# Antibody variants against a Bacteroidales XRE family transcriptional regulator

The antibody Fv covers a mostly helical surface of its target, an XRE family transcriptional regulator from Bacteroidales. The site centers on the first helix, which mixes charged, polar and aromatic side chains, and extends to nearby loops and parts of later helices. All structures and binding effects described here are computed, and none has been tested experimentally.

Target sequence: MNQIFIGKSIEYELRNQERSVVWLARKLNCNRTNIYKIFNRSTIDTELLLRISNVLQRNFFEEYINRLDFTKEADA

Starting design: VH: QVQLVQSGAEVKKPGASVKVSCKASGYTITNSVIHWVRQAPGQGLEWMGRILVKYDLTKYAPRLQDRVTMTRDTSTSTVYMELSSLRSEDTAVYYCARFEPYSESYWGQGTTVTVSS VL: DVVMTQSPLSLPVTLGQPASISCKSSQSLATRSTFIFLNWFQQRPGQSPRRLIYWVDIQASGVPDRFSGSGSGTDFTLKISRVEAEDVGVYYCMQFGADSSTFGQGTRLEIK

A model of the two together, with the target as the first chain:
Amino acid sequence: MNQIFIGKSIEYELRNQERSVVWLARKLNCNRTNIYKIFNRSTIDTELLLRISNVLQRNFFEEYINRLDFTKEADA
Amino acid sequence: QVQLVQSGAEVKKPGASVKVSCKASGYTITNSVIHWVRQAPGQGLEWMGRILVKYDLTKYAPRLQDRVTMTRDTSTSTVYMELSSLRSEDTAVYYCARFEPYSESYWGQGTTVTVSS
Amino acid sequence: DVVMTQSPLSLPVTLGQPASISCKSSQSLATRSTFIFLNWFQQRPGQSPRRLIYWVDIQASGVPDRFSGSGSGTDFTLKISRVEAEDVGVYYCMQFGADSSTFGQGTRLEIK
Repeated sequence: MNQIFIGKSIEYELRNQERSVVWLARKLNCNRTNIYKIFNRSTIDTELLLRISNVLQRNFFEEYINRLDFTKEADA
Repeated sequence: QVQLVQSGAEVKKPGASVKVSCKASGYTITNSVIHWVRQAPGQGLEWMGRILVKYDLTKYAPRLQDRVTMTRDTSTSTVYMELSSLRSEDTAVYYCARFEPYSESYWGQGTTVTVSS
Repeated sequence: DVVMTQSPLSLPVTLGQPASISCKSSQSLATRSTFIFLNWFQQRPGQSPRRLIYWVDIQASGVPDRFSGSGSGTDFTLKISRVEAEDVGVYYCMQFGADSSTFGQGTRLEIK
């Protein structure tokens, strides 16, 4: 089971787009230390994920959508 | 099911160009990074470059950057690699591949390009 | 350009034995972040390559548990805990860098 480590996914995308950490920090109105903290998080809140998705023009929510599983029943 | 299907084998003379296609099926290619990798007979893998399909943003191996061009056609879910000024050492099997996190890697079947006089 | 150097280049192994393949980069793959995007690929005879490990130590989907990756800085290792007949092939490391990507020269795994 490959869990989504969202911070790694964000860093990977930033590198693919050839954008710097400084650039992302500026777009998010925060400092570089905050960006490195984001990279180290396995989860982040949905509002932050939305902001990052819009800055990078990449839908990071699709990674979670692809993991939805409606075939299991909840334990009672 | 995701597949990458490449165009057929090519025989070229030195100095010509070749354009290899790579078509995605079972998947829209837009959110993909497509890599091109070649393998000369009896040799290892050589990374040629990649295209970030959504942004048409390319990065090429420095050794090849003067001769390689990667393009896309999102309407047909196809990417292309064109190598110009062919030499005998360009004889190889050419692969397109995607190495997206969270999923399996997908490789095309390979396209043999033979450069001979 | 980052040069990736693998050792050994040829690796004869008895079935059921462990195997270990080394990959060394010419410069540190670590940057200001803690994550290194180093991949391992397997190419069975006559087949296209497939990814075994990505981002140093994450096993790709569908890859048997006997394959594992580790490493940091300049030194990376692929381990096979128990070699099986289907593991015959050539193994490549690949660094995914900011400027370019490069493969190691490959390690041929053979059953002895």

Numbering is sequential along each chain and follows no antibody scheme. Binder residues carry the prefix VH or VL, and residues without a prefix belong to the target. Each mutant is built on and compared with the reference, the best design up to that point.

## 1. VL W55Y

The VL W55Y replacement in CDR-L2 ranks far worse than the starting design. Tryptophan lies against K8, S9 and Y12 on the first helix, whereas the mutant cannot be placed reliably on the target. The broad indole ring probably provides coverage that tyrosine cannot match.

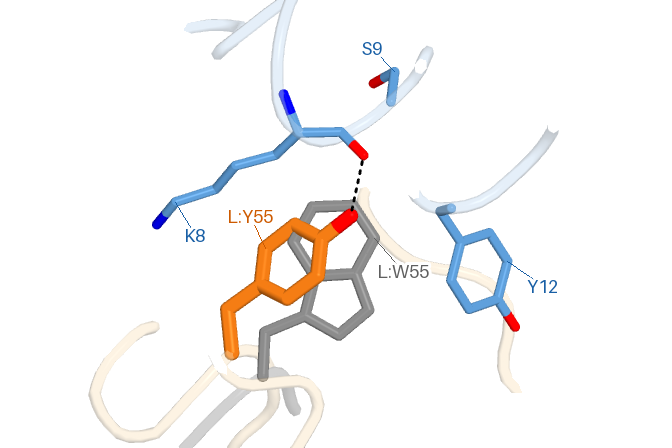
VL W55Y beside target K8, S9 and Y12, with the old side chain in gray, the new one in orange and target residues in blue. Here and below, any dashes link polar atoms that lie close in one sampled model; only those that persist from model to model count as bonds in the text.

## 2. VL F35N

In CDR-L1, VL F35N is predicted to boost binding greatly, and this mutant becomes the reference. Phenylalanine contacts F5, K8, E11, F39 and N40. Asparagine stays against K8 and hydrogen bonds to E11 and the F39 backbone. Elsewhere, VL I58 reaches F5 and VL F96 loses its backbone bond to R15. The site appears to reward satisfied polar groups more than aromatic bulk.

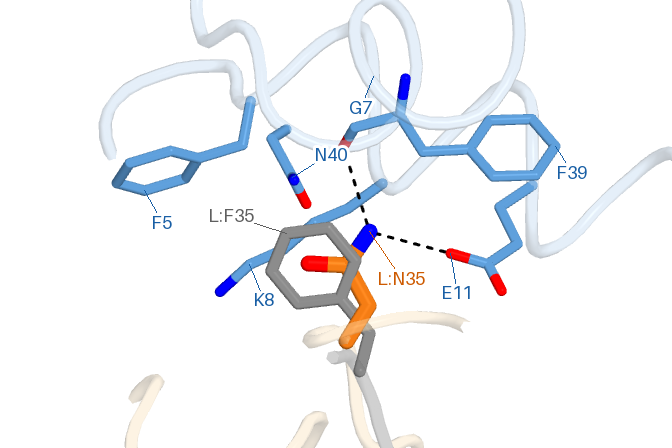
VL F35N with target F5, K8, E11, F39 and N40.

## 3. VH L52N

The CDR-H2 mutant VH L52N ranks about level with the reference and is not retained. Leucine rests against N16 and Q17, while asparagine hydrogen bonds to the N16 backbone. VH V33 gains contact with N16, but VH R50 loses its bond to that residue and its salt bridge to E18. Such gains and losses may cancel.

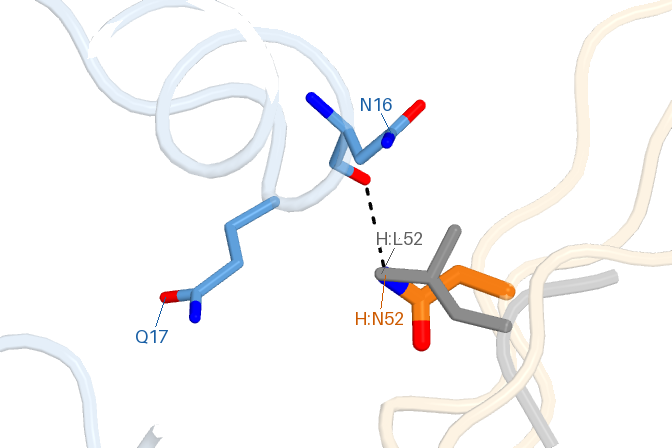
VH L52N with target N16 and Q17.

## 4. VH L57K

For VH L57K, also in CDR-H2, the predicted effect is strongly negative. Leucine covers Q17 and E18 at the end of the first helix. Lysine only grazes Q17 and forms no salt bridge with E18, and VH Y102 loses contact with I4 and F5. An opposite charge nearby seems a poor substitute for close packing, and leucine stays.

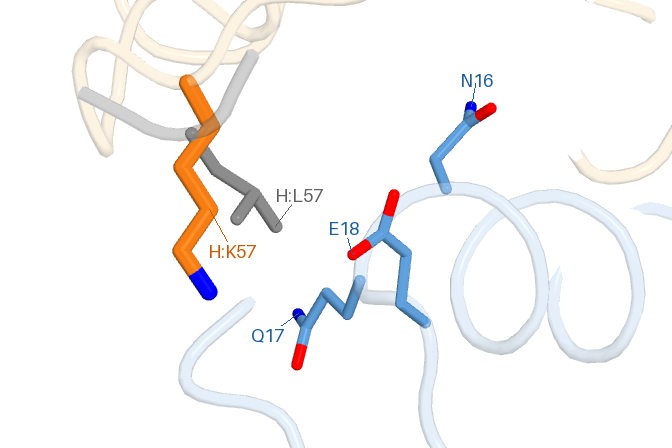
VH L57K with target N16, Q17 and E18.

## 5. VH L52W

VH L52W scores far below the reference. Tryptophan touches N16 and Q17 as leucine does, but VH Y55 loses a hydrogen bond to Q17, VH R50 its bond to N16, and VH L57 its contact with E18. Because the small asparagine is tolerated here, the likely problem is that the large ring displaces its neighbors.

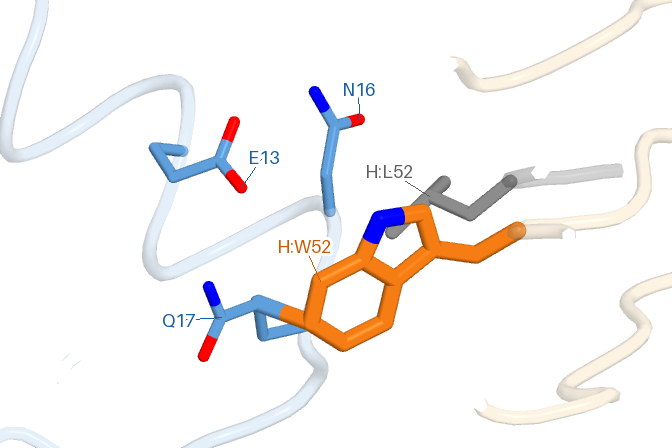
VH L52W with target E13, N16 and Q17.

## 6. VH L57T

The VH L57T replacement is predicted to diminish binding sharply. Threonine gives up leucine's contacts with Q17 and E18 and finds no lasting alternative. Together with the lysine mutant, this suggests that the position needs both the reach and the nonpolar shape of leucine.

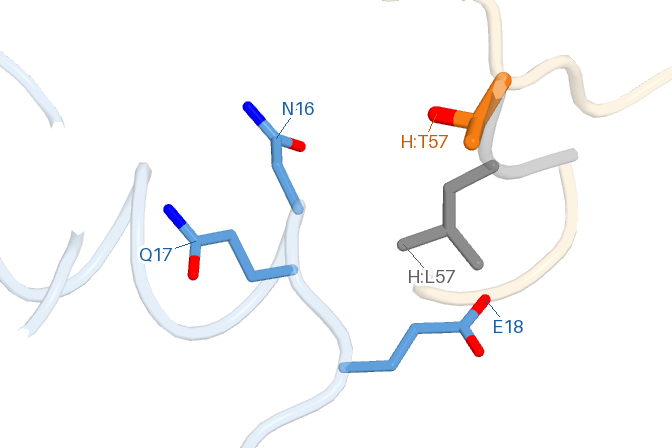
VH L57T with target N16, Q17 and E18.

## 7. VH K54E

Reversing a CDR-H2 charge with VH K54E is computed to be unfavorable. Lysine hydrogen bonds to the backbone of Q57 in a target loop. Glutamate makes only marginal contact there, presumably because it cannot donate that bond, and VH L57 loses contact with E18. The reference keeps lysine.

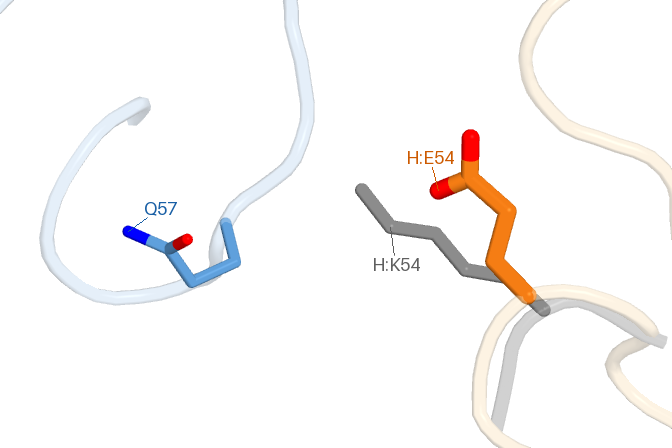
VH K54E with target Q57.

## 8. VL T34Q

The predicted effect of VL T34Q in CDR-L1 is neutral, so threonine remains. Threonine only brushes N40, and glutamine has no persistent partner. VL T31 gains contact with E11 and R15 as hydrogen bonds from VL S33 and VH Y55 are lost. Neither side chain appears to contribute much here.

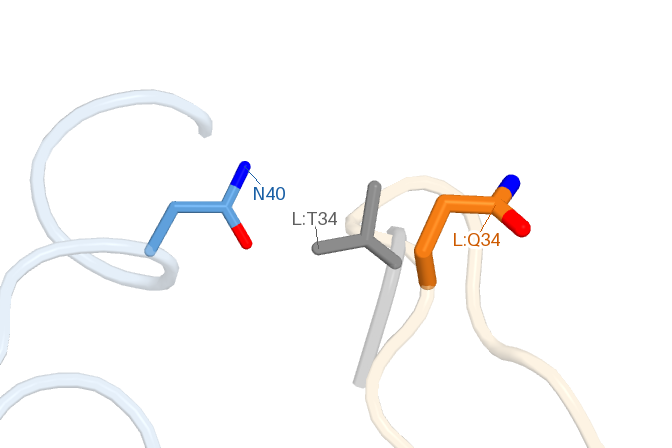
VL T34Q with target N40.

## 9. VL Q59N

Shortening a CDR-L2 amide with VL Q59N leaves the ranking essentially unchanged, and the replacement is not kept. The glutamine's backbone hydrogen bonds to N2, whereas asparagine scarcely reaches it. This bond at the target's N-terminus seems to matter little.

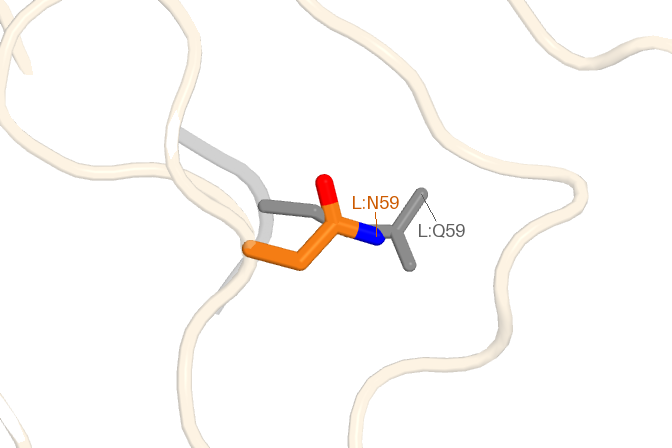
VL Q59N, with no target residue near enough to be drawn.

## 10. VL R32V

VL R32V in CDR-L1 scores about the same as the reference, which stands. The binder's arginine lies against Y36 but also near the target's own positively charged R32. Valine has neither interaction and only skims R15. Relief of repulsion may offset the lost packing, although several neighboring contacts also shift.

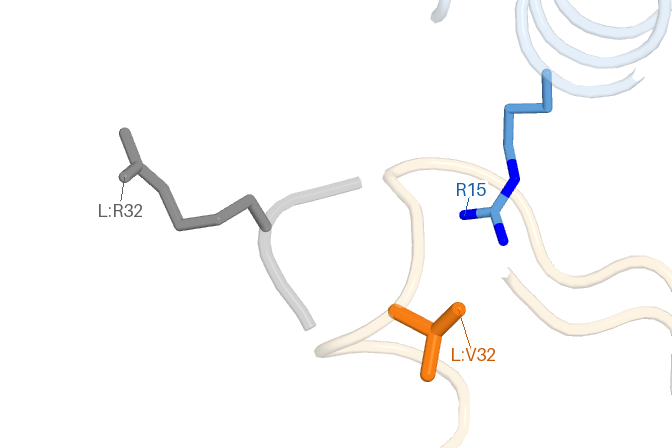
VL R32V with target R15, the old binder superimposed on the new pose.

## 11. VL S33R

At the next position, VL S33R is computed to be neutral and is not carried forward. Serine's hydrogen bond to E11 gives way to an arginine contact with Y36. Meanwhile VL R32 leaves Y36 and VL N35 engages E11 more closely, so the loop seems merely to redistribute its contacts.

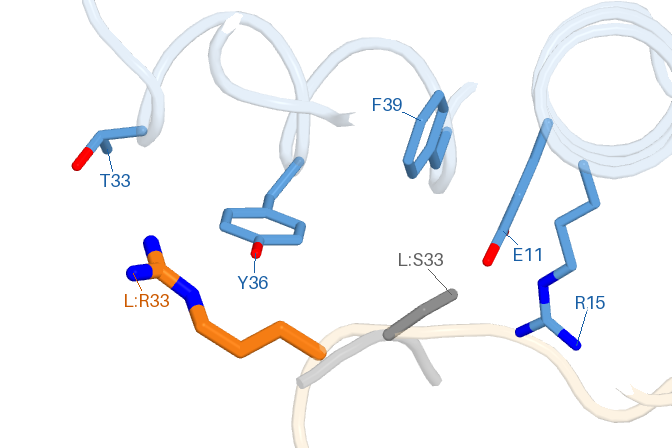
VL S33R with target E11, R15, T33, Y36 and F39.

## 12. VH Y102W

The CDR-H3 mutant VH Y102W ranks worse than the reference. Tyrosine sits against I4 and E63 and hydrogen bonds to S9 and the F5 backbone. Tryptophan instead contacts S9, Y12, R58 and E63, with its own backbone bonding to N66. These contacts apparently fail to compensate for the loss of tyrosine's fit and hydroxyl group.

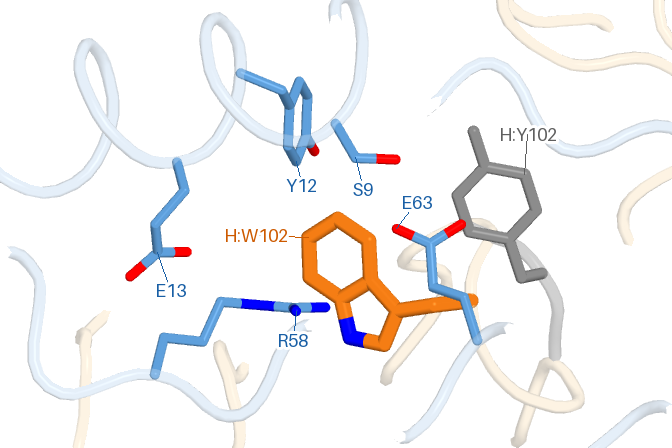
VH Y102W with target S9, Y12, R58 and E63, the old binder superimposed on the new pose.

## 13. VL F96D

For VL F96D in CDR-L3, the predicted effect is positive, and it joins VL F35N in the reference. Phenylalanine lies against Y12, R15 and N16. Aspartate keeps the Y12 contact, adds a hydrogen bond to it, and engages R15 through a salt bridge and its own backbone. This charge pairing plausibly outweighs the costs: VH R50 loses its bonds to N16 and E18 and sits near the like-charged R15, and VH Y55 loses its bond to Q17.

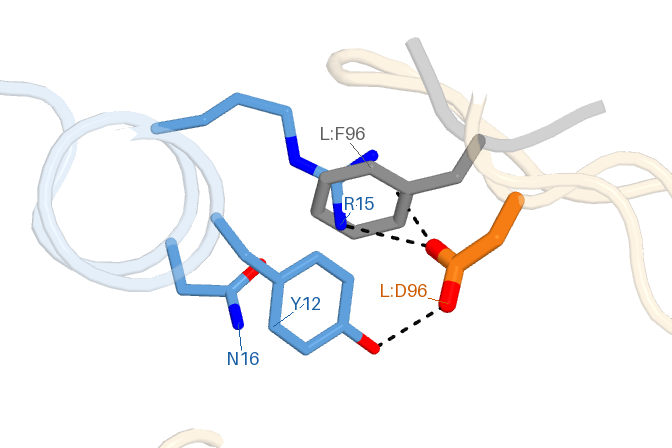
VL F96D with target Y12, R15 and N16.

## 14. VH K59H

VH K59H in CDR-H2 is predicted to diminish binding, and lysine is kept. Both side chains touch E18, but histidine makes a hydrogen bond where lysine makes a salt bridge, and VH L52 loses contact with Q17. A full positive charge probably suits this glutamate better, particularly as VH R50 no longer pairs with it.

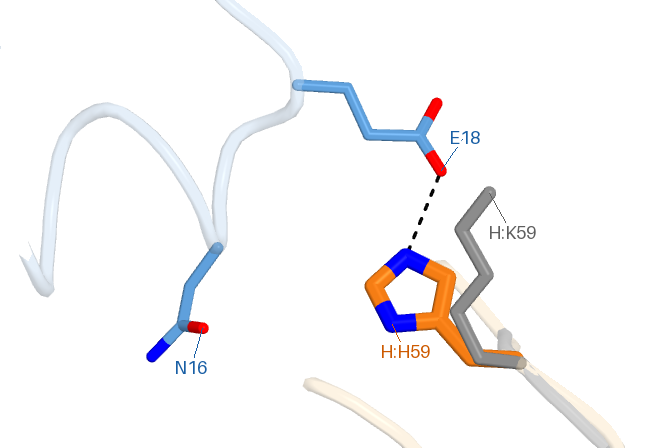
VH K59H with target N16 and E18.

## 15. VH V33Q

The CDR-H1 replacement VH V33Q ranks on a par with the reference and is not adopted. Valine makes faint contact with N16, whereas glutamine hydrogen bonds to Y12 and N16. The contacts do not explain why these bonds bring no gain.

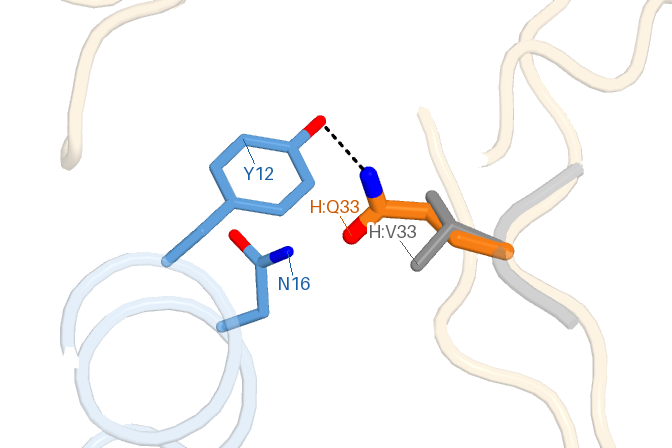
VH V33Q with target Y12 and N16.

## The best design and what the target favors

The best design carries VL F35N and VL F96D. It ranks far better than the start, and its interface is modeled with confidence.

Final design: VH: QVQLVQSGAEVKKPGASVKVSCKASGYTITNSVIHWVRQAPGQGLEWMGRILVKYDLTKYAPRLQDRVTMTRDTSTSTVYMELSSLRSEDTAVYYCARFEPYSESYWGQGTTVTVSS VL: DVVMTQSPLSLPVTLGQPASISCKSSQSLATRSTNIFLNWFQQRPGQSPRRLIYWVDIQASGVPDRFSGSGSGTDFTLKISRVEAEDVGVYYCMQDGADSSTFGQGTRLEIK

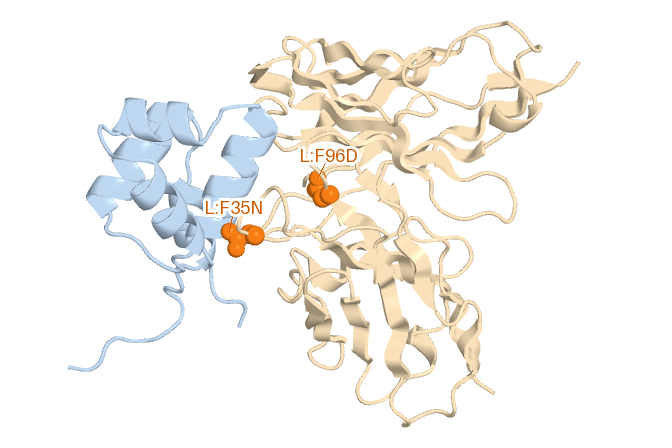
The final complex, with the target in pale blue, the binder in pale orange and the side chains changed by VL F35N and VL F96D as orange spheres.

Along the target's first helix, the predictions favor short polar side chains facing the charged residues: asparagine at VL 35 for E11 and the nearby F39 backbone, and aspartate at VL 96 for R15 and Y12. They also favor specific aromatics, with tryptophan at VL 55 over K8, S9 and Y12, and tyrosine at VH 102 beside I4, F5 and E63. Around the end of that helix and the neighboring loop, the preferred CDR-H2 has leucine at VH 57 against Q17 and E18, lysine at VH 59 to pair with E18, lysine at VH 54 for the Q57 backbone, and a modestly sized residue at VH 52.

The predictions argue against exchanging tryptophan and tyrosine at VL 55 or VH 102, adding bulk at VH 52, placing lysine or threonine at VH 57, and giving up the positive side chains at VH 54 or VH 59. VL 32, VL 33, VL 34, VL 59 and VH 33 each tolerate the replacement tried, with no predicted benefit.